Q: RacP protein from Actinomycetes, our target, has a lone phenylalanine in the sequence below, on a strand at the binding site. How does the starting minibinder meet it?

Target: MSTRQLVTATELSAYQVRAGVTYLRDVAAAEHMTPLTWSRRDGYRFSAEPGDWIAYERACVRTELTRIARLISATVEPHAARLPDDDWVQLVLGQLTGVKSALGLLVRAG

Starting binder: KKKKKKKKKKKFAKTFKFFKKKIKKNLSDEIFKKLDKIQDKIDDIGDDGDEKELVKSLKKLAKKNPLVQALLLLVLIFLNQ

This is the structural model for those sequences.
Amino acid sequence: MSTRQLVTATELSAYQVRAGVTYLRDVAAAEHMTPLTWSRRDGYRFSAEPGDWIAYERACVRTELTRIARLISATVEPHAARLPDDDWVQLVLGQLTGVKSALGLLVRAG
Amino acid sequence: KKKKKKKKKKKFAKTFKFFKKKIKKNLSDEIFKKLDKIQDKIDDIGDDGDEKELVKSLKKLAKKNPLVQALLLLVLIFLNQ
Repeated sequence: MSTRQLVTATELSAYQVRAGVTYLRDVAAAEHMTPLTWSRRDGYRFSAEPGDWIAYERACVRTELTRIARLISATVEPHAARLPDDDWVQLVLGQLTGVKSALGLLVRAG
Repeated sequence: KKKKKKKKKKKFAKTFKFFKKKIKKNLSDEIFKKLDKIQDKIDDIGDDGDEKELVKSLKKLAKKNPLVQALLLLVLIFLNQ
């Protein structure tokens, strides 16, 4: 079911639906529930299929890769260009570039 | 198809029971007793069970209770997959 379908069926707000789904996802990590996944095709689902889990995990990793890449290009790289001898910016640039590479391998490994 | 539907119902009942116990400490005794009655109805519902009445009962309890709201979402997602 999609967020829109859940709003209609429950008469809750979109924020209440998202908060409730966040709670379900946290509880689903417990021993007795399958993971809660989301996809554009299927919406929210308690899937028993490892393929659905992998697809959701890769989508989430891709989101984090995008966020880190923007932090590097928009802030850290300009900072390092202006202050190349600053120990902090060189540490952050090095570490975040490494994290970006690791996340990139996970996205491409599929 | 009857075997898949019976297996899904058994798994649903187990998942509902687990979640109900998980949130017990954060519920009033009155709400918890009402959830117990709903759980008993899940165990007794046959193939022609009234899933709409289950959802209707949970919607009443969920109005101002975020944990019952989460349980309602669990029910809807599980029953429609």

A: That is Phe46, met by the binder's Leu74, Ile77 and Gln81. Binder helix 4 supplies most of the interface, with helix 1 alongside. Every structure and outcome here is computed, and none is measured.

Q: Each trial mutates the best binder so far, the parent sequence. What happens in trial 1, with T15V, I77Y and Q81V?

A: Thr15 in helix 1 touches target Met33, Ile77 nestles among target Leu6, Leu36, Tyr44, Arg45 and Phe46, and the terminal Gln81 hydrogen-bonds to that phenylalanine's backbone. The calculation strongly disfavors the set. No reliable complex emerges, perhaps because tyrosine is too bulky for the Ile77 pocket.

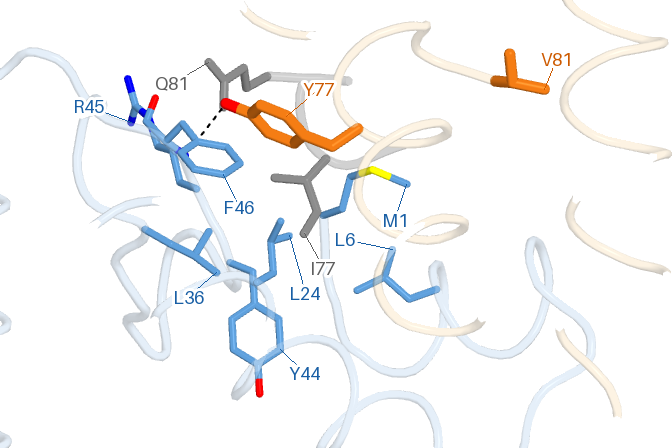
I77Y and Q81V near target Leu6, Tyr44 and Phe46, with old side chains gray, new ones orange and target residues blue. Each close-up shows one of several predicted models, with close polar atoms joined by dashes; some don't hold up in repeat predictions, and the text doesn't count them.

Q: What about K59Y, L72K and L73S in trial 2?

A: Lys59 in helix 3 forms a salt bridge with target Glu11. In helix 4, Leu72 meets target Thr10, and Leu73 meets target Leu6, Val17 and Gly20. Predicted affinity falls sharply, leaving the binder's placement uncertain. Losing both a charge pair and nonpolar packing is a plausible cause.

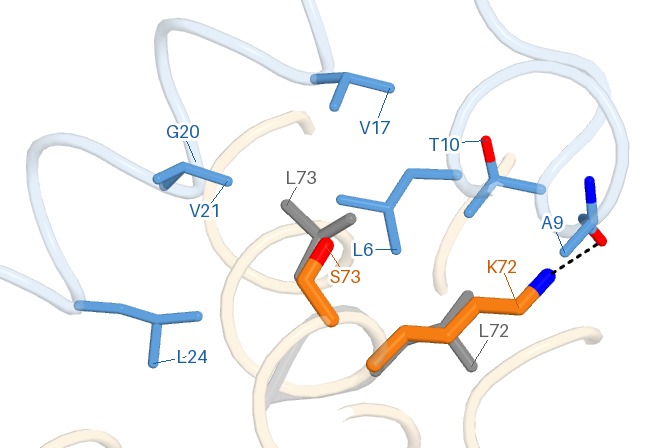
L73S and L72K beside target Leu6, Thr10, Val17 and Gly20.

Q: Trial 3 brings K11R, K22Y, K24R and K25P. Where are those lysines?

A: In helix 1 and the following loop. Lys11 grazes target Thr34, Lys22 grazes target Val27, and the others have no lasting contact. The set is predicted to improve binding, and all four mutations enter the parent sequence. Arg11 hydrogen-bonds to the backbone of target Phe46 and touches Ala48, while Tyr22 rests against target Val27. Arginine's reach and tyrosine's broad ring probably extend the interface, though Arg24 and Pro25, still without steady contacts, could matter indirectly.

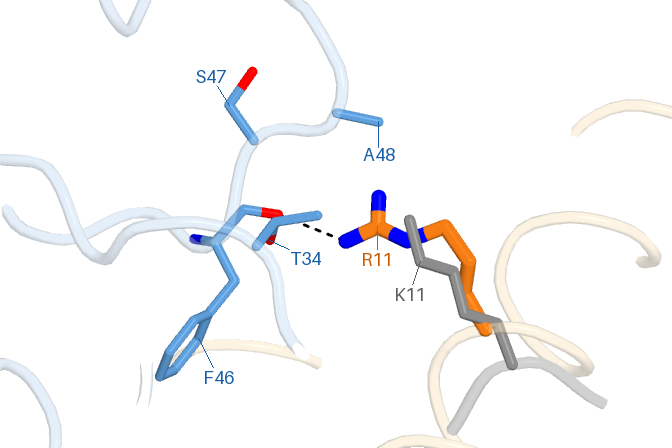
K11R near target Thr34, Phe46 and Ala48.

Q: How does trial 4 fare, with F18K, Q69E and F78Y?

A: Phe18 in helix 1 lies against target Ala30, His32 and Met33. In helix 4, Gln69 touches target Leu12 and Phe78 touches target Phe46. The modelled interface deteriorates. Glu69 and Tyr78 keep those partners, but Lys18 trades the ring's packing for a hydrogen bond to the backbone of target Glu31, and binder Arg11 loses its backbone bond. These losses may outweigh the gain.

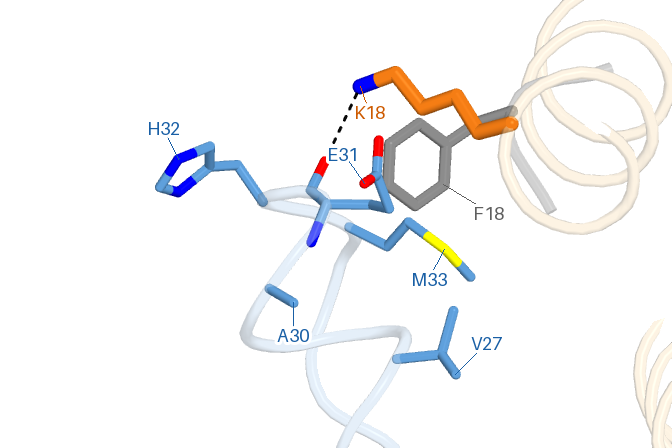
F18K beside target Ala30, Glu31, His32 and Met33.

Q: And F18K with F19L and P66K, in trial 5?

A: Next to Phe18, binder Phe19 covers target Tyr23, Leu24 and Val27, while Pro66 in helix 4 has no stable partner. The calculation disfavors this combination. Leu19 retains only target Val27, Lys18 merely brushes the target, and Lys66 finds no steady contact. Thinner packing along helix 1 is the likely cost.

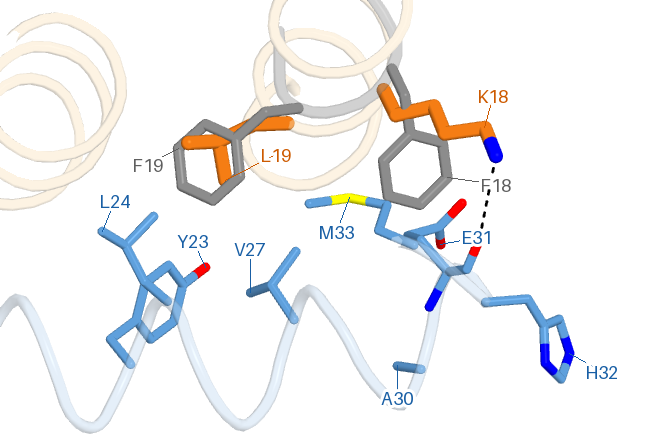
F19L and F18K near target Tyr23, Val27 and Met33.

Q: What do R11V, A70I and L73P do in trial 6?

A: They replace Arg11, bonded to target Phe46, along with Ala70, which faces target Leu24 from helix 4, and Leu73 on its nonpolar patch. Predicted affinity drops steeply, with no trustworthy bound arrangement. Proline may disrupt the helix, and isoleucine may crowd a space suited to alanine.

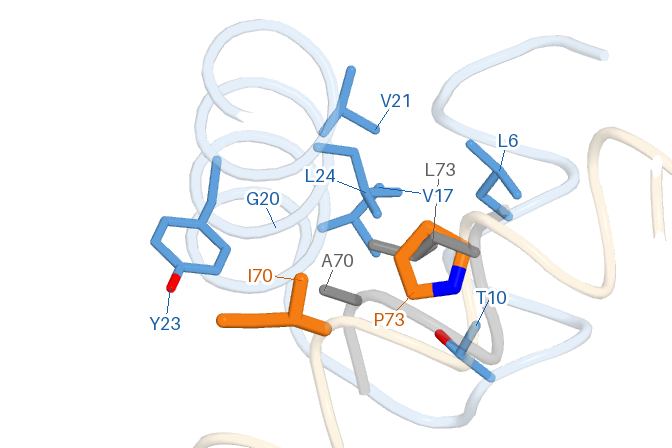
L73P and A70I opposite target Val17, Gly20 and Leu24.

Q: Trial 7 combines F19M, K59V and L72E. What follows?

A: The old residues hold the target's Tyr23 patch, Glu11 and Thr10, respectively. These mutations are predicted to impair binding severely, and the binder has no clear position. The salt bridge becomes impossible, and the new glutamate might be repelled by target Glu11.

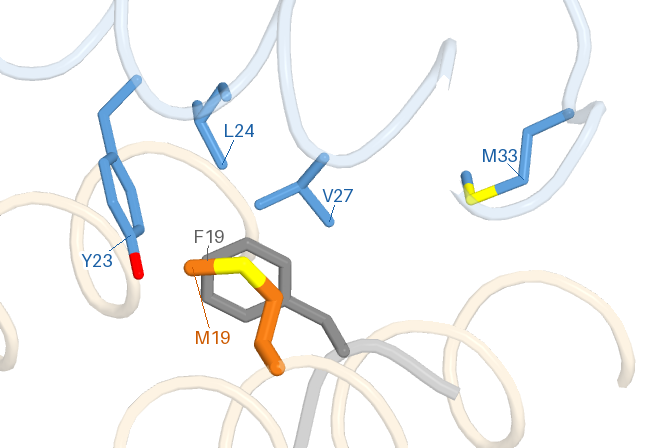
F19M beside target Tyr23, Leu24 and Val27.

Q: What of Q69Y, F78V and N80I in trial 8?

A: All lie in helix 4, where the originals touch target Leu12, Phe46 and Met1, respectively. The variant is heavily disfavored by the calculation. Without a dependable complex, contacts cannot explain why, although valine would offer target Phe46 less surface than a ring does.

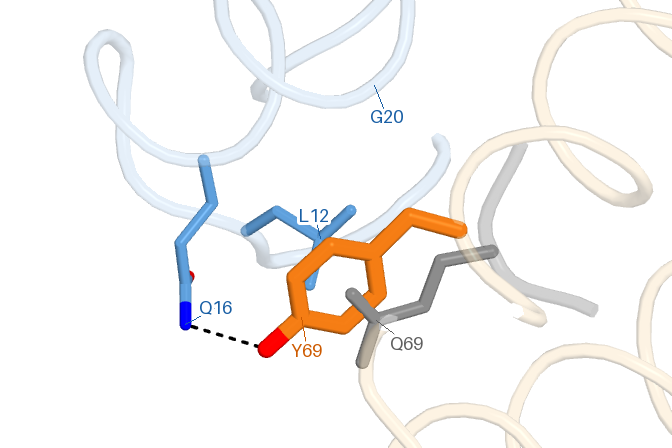
Q69Y near target Leu12, Gln16 and Gly20.

Q: Trial 9 has R11Q, L67Y, A70E and L73E. How does it compare?

A: Arg11 bonds to target Phe46, while Leu67, Ala70 and Leu73 line helix 4 opposite target Tyr23, Leu24 and the surface around Gly20. Predicted affinity falls far below that of the parent sequence, and no convincing complex forms. Burying glutamates against a nonpolar surface is probably costly, since they shed water without gaining a countercharge.

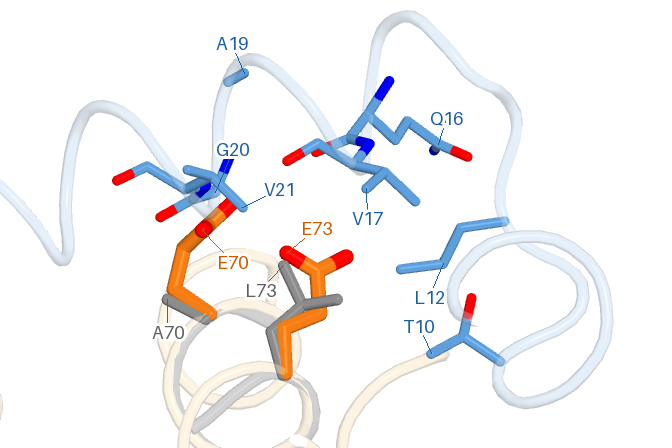
L73E and A70E near target Val17, Gly20 and Val21, with the variant laid onto the earlier design's pose.

Q: And trial 10, with K8M, L73I and F78Y?

A: Lys8 in helix 1 has no regular partner, Leu73 meets target Leu6, Val17 and Gly20, and Phe78 meets target Phe46. Predicted binding is essentially unchanged, so the parent sequence stays. Ile73 keeps its patch and adds target Leu24, Tyr78 keeps its partner, and Met8 remains unengaged. Binder Arg11 loses its backbone bond and Ile77 some packing. Similar side chains appear tolerable at 73 and 78, though gains and losses could be cancelling.

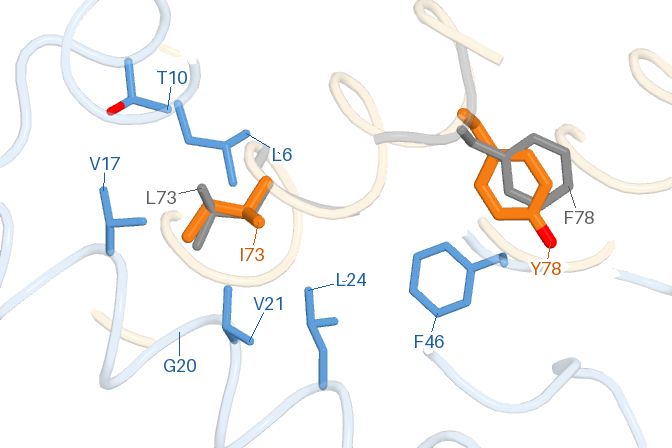
L73I and F78Y with target Leu6, Val17, Leu24 and Phe46.

Q: What comes of F19L, L67Y, Q69E and F78Y in trial 11?

A: Phe19 and Leu67 share target Tyr23, Gln69 touches target Leu12, and Phe78 touches target Phe46. The modelled interface deteriorates greatly. Glu69 gains a hydrogen bond to target Gln16, but Leu19 and Tyr67 only skim their partners, Tyr78 has no steady contact, and binder Arg11 loses its bond. The added polar contact apparently cannot offset such widespread loosening.

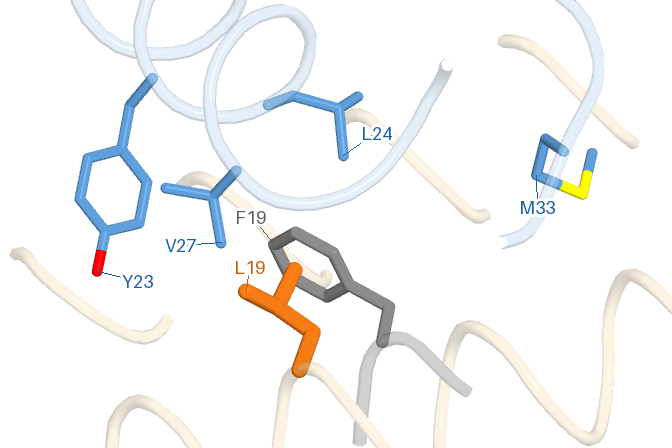
F19L opposite target Tyr23, Leu24 and Val27.

Q: Trial 12 makes F18V, I77V, N80D and Q81I. What is the prediction?

A: Phe18 sits by target Met33, Ile77 fills its pocket, Asn80 touches target Met1, and Gln81 bonds to target Phe46. The set is predicted to impair binding. Val18 shifts to target Glu31, Val77 no longer reaches target Leu36, and Asp80 and Ile81 only graze target Met1. An underfilled pocket and the missing backbone bond may both contribute.

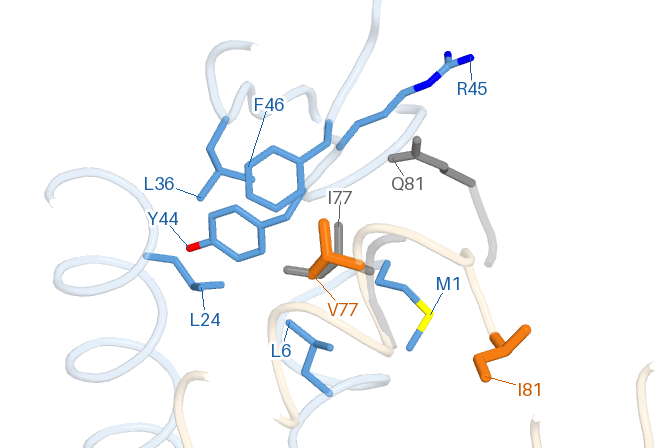
I77V and Q81I near target Met1, Leu36 and Phe46.

Q: How about R11W, F18R and F19W in trial 13?

A: These helix 1 positions contact the target around Phe46, Met33 and Tyr23, respectively. Predicted affinity falls. Yet both tryptophans spread across more of the target, and Arg18 bonds to the backbone of target Glu31. The bond from binder position 11 disappears, and binder Thr15 and Ile77 lose packing, so the larger rings may unsettle the fit elsewhere.

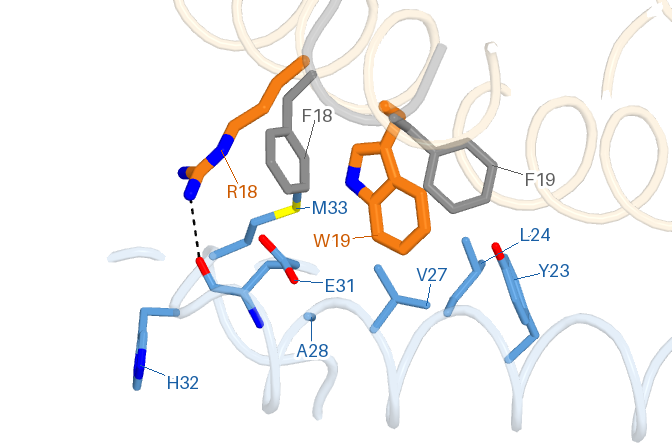
F19W and F18R beside target Tyr23, Ala28, Glu31 and Met33.

Q: What does trial 14 give, with F19L, K59L and F78H?

A: Phe19 covers the target's Tyr23 patch, Lys59 pairs with target Glu11, and Phe78 leans on target Phe46. The calculation strongly disfavors the change and cannot place the binder reliably. Weakening separate anchors at once is a possible explanation.

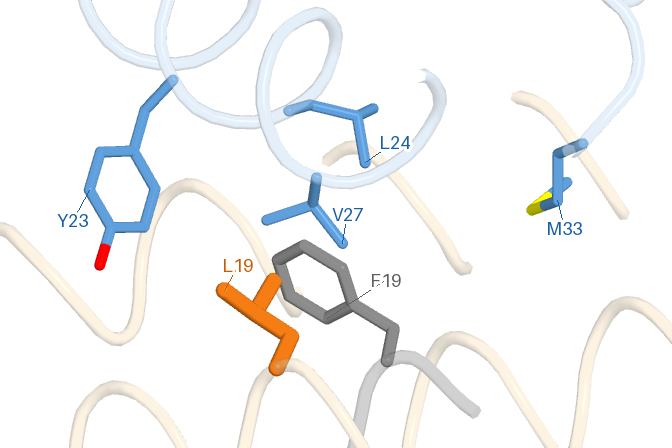
F19L near target Tyr23, Leu24, Val27 and Met33.

Q: And F19L with A70S and L72T, in trial 15?

A: Phe19 and Ala70 both touch target Leu24, and Leu72 touches target Thr10. Predicted affinity plunges, with no settled binding position. Serine and threonine are more polar and less helix-friendly than the residues they replace, which may compound the loss of the ring.

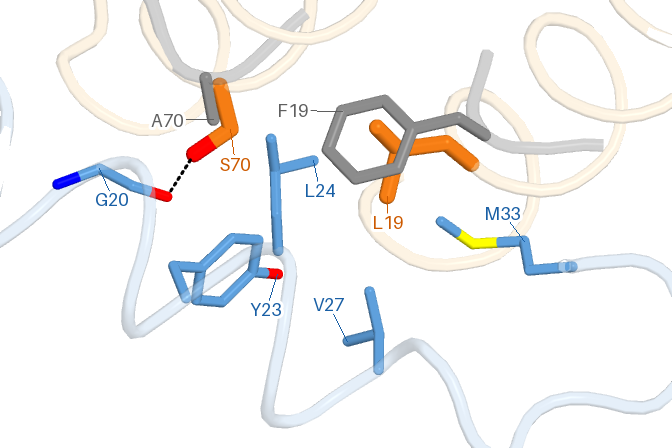
F19L and A70S beside target Gly20, Tyr23 and Leu24.

Q: What happens with T15D, F18K and F78Y in trial 16?

A: Thr15 and Phe18 both rest on target Met33, and Phe78 on target Phe46. The modelled interface improves, and all three mutations join the parent sequence. Those contacts persist, while Asp15 hydrogen-bonds to the backbone and side chain of target Thr34, Tyr78 bonds to the same threonine, and Lys18 bonds to the backbone of target His32. This target loop seems to offer polar groups that reward matching partners. Trial 4 also contains F18K and F78Y, so the difference lies in adding T15D, omitting Q69E, or both.

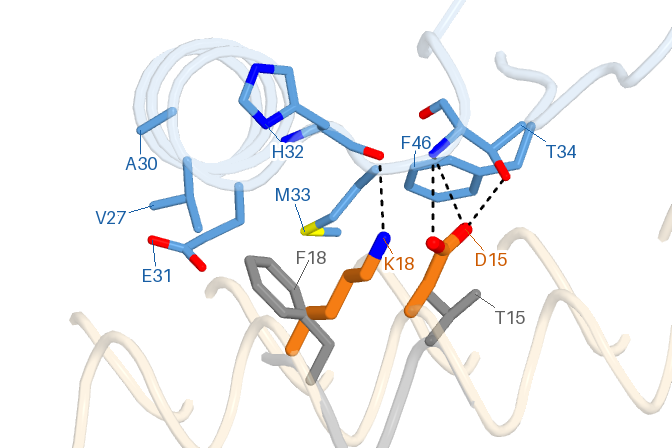
F18K and T15D near target His32, Met33 and Thr34.

Q: Trial 17 applies Y22L, L72T, I77Y and N80V. With what result?

A: Tyr22 now touches target Val27 and Glu31, while Leu72, Ile77 and Asn80 meet target Thr10, the Leu36 pocket and Met1. The mutations are predicted to impair binding greatly, and no credible complex results. As in trial 1, tyrosine may overfill the pocket, but neither trial isolates it.

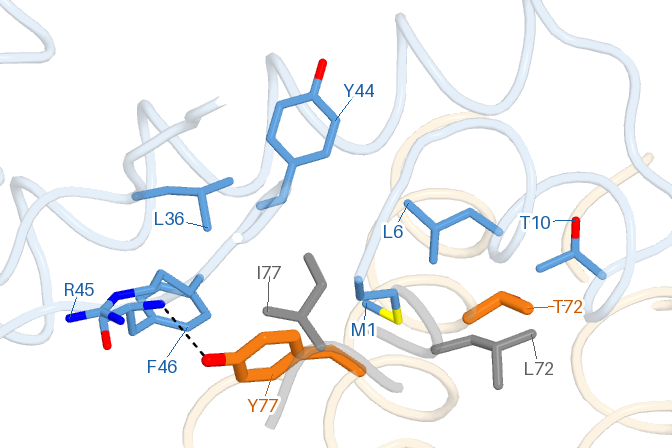
I77Y and L72T with target Thr10, Leu36, Tyr44 and Phe46.

Q: What about D15M, F19M and L74K in trial 18?

A: Asp15 bonds to target Thr34, Phe19 spans target Tyr23, Leu24, Val27 and Met33, and Leu74 in helix 4 lies against target Leu24 and Phe46. The modelled interface deteriorates badly. Met15 has no lasting contact, Met19 keeps only target Tyr23 and Val27, and binder Arg11 and Lys18 lose their backbone bonds. Lys74 retains leucine's partners, but a charge in such nonpolar surroundings probably adds to the cost of the lost bonds.

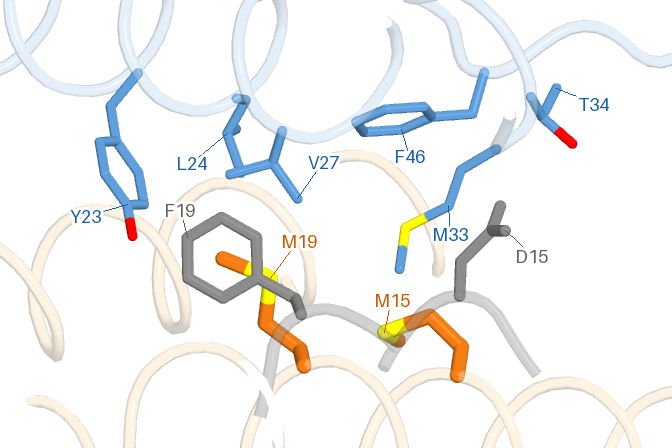
F19M and D15M beside target Tyr23, Val27, Met33 and Thr34.

Q: Which design comes out best overall?

A: The one from trial 16, whose predicted binding is far better than the starting binder's. It carries K11R, T15D, F18K, K22Y, K24R, K25P and F78Y.

Its sequence: KKKKKKKKKKRFAKDFKKFKKYIRPNLSDEIFKKLDKIQDKIDDIGDDGDEKELVKSLKKLAKKNPLVQALLLLVLIYLNQ

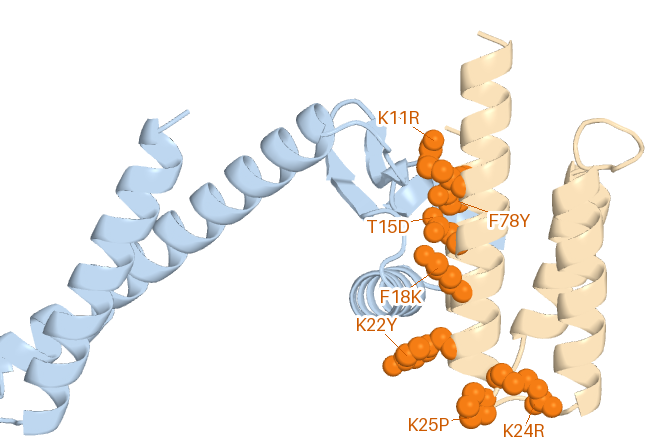
The whole final complex, with the target pale blue, the binder pale orange and side chains that differ from the start as orange spheres.

Q: So what does this target want from a binder?

A: The predictions favor a close-fitting nonpolar core, though mutations always come in groups, so each position's preference is an inference. On the binder, that means leucine or isoleucine at 73, isoleucine at 77, a small residue at 70, leucines at 67, 72, 74 and 76, and phenylalanine at 19 over the target's Tyr23 patch.

Around that core, they favor binder Lys59 opposite target Glu11, Tyr22 against target Val27, and Arg11 and Gln81 bonding to the backbone of target Phe46. Binder Asp15, Lys18 and Tyr78 are favored as a set, hydrogen-bonding to the target loop from His32 to Thr34.

They disfavor combinations that put charged or polar residues or proline into the nonpolar face of helix 4, resize binder Phe19 or Ile77, or give up the salt bridge to target Glu11.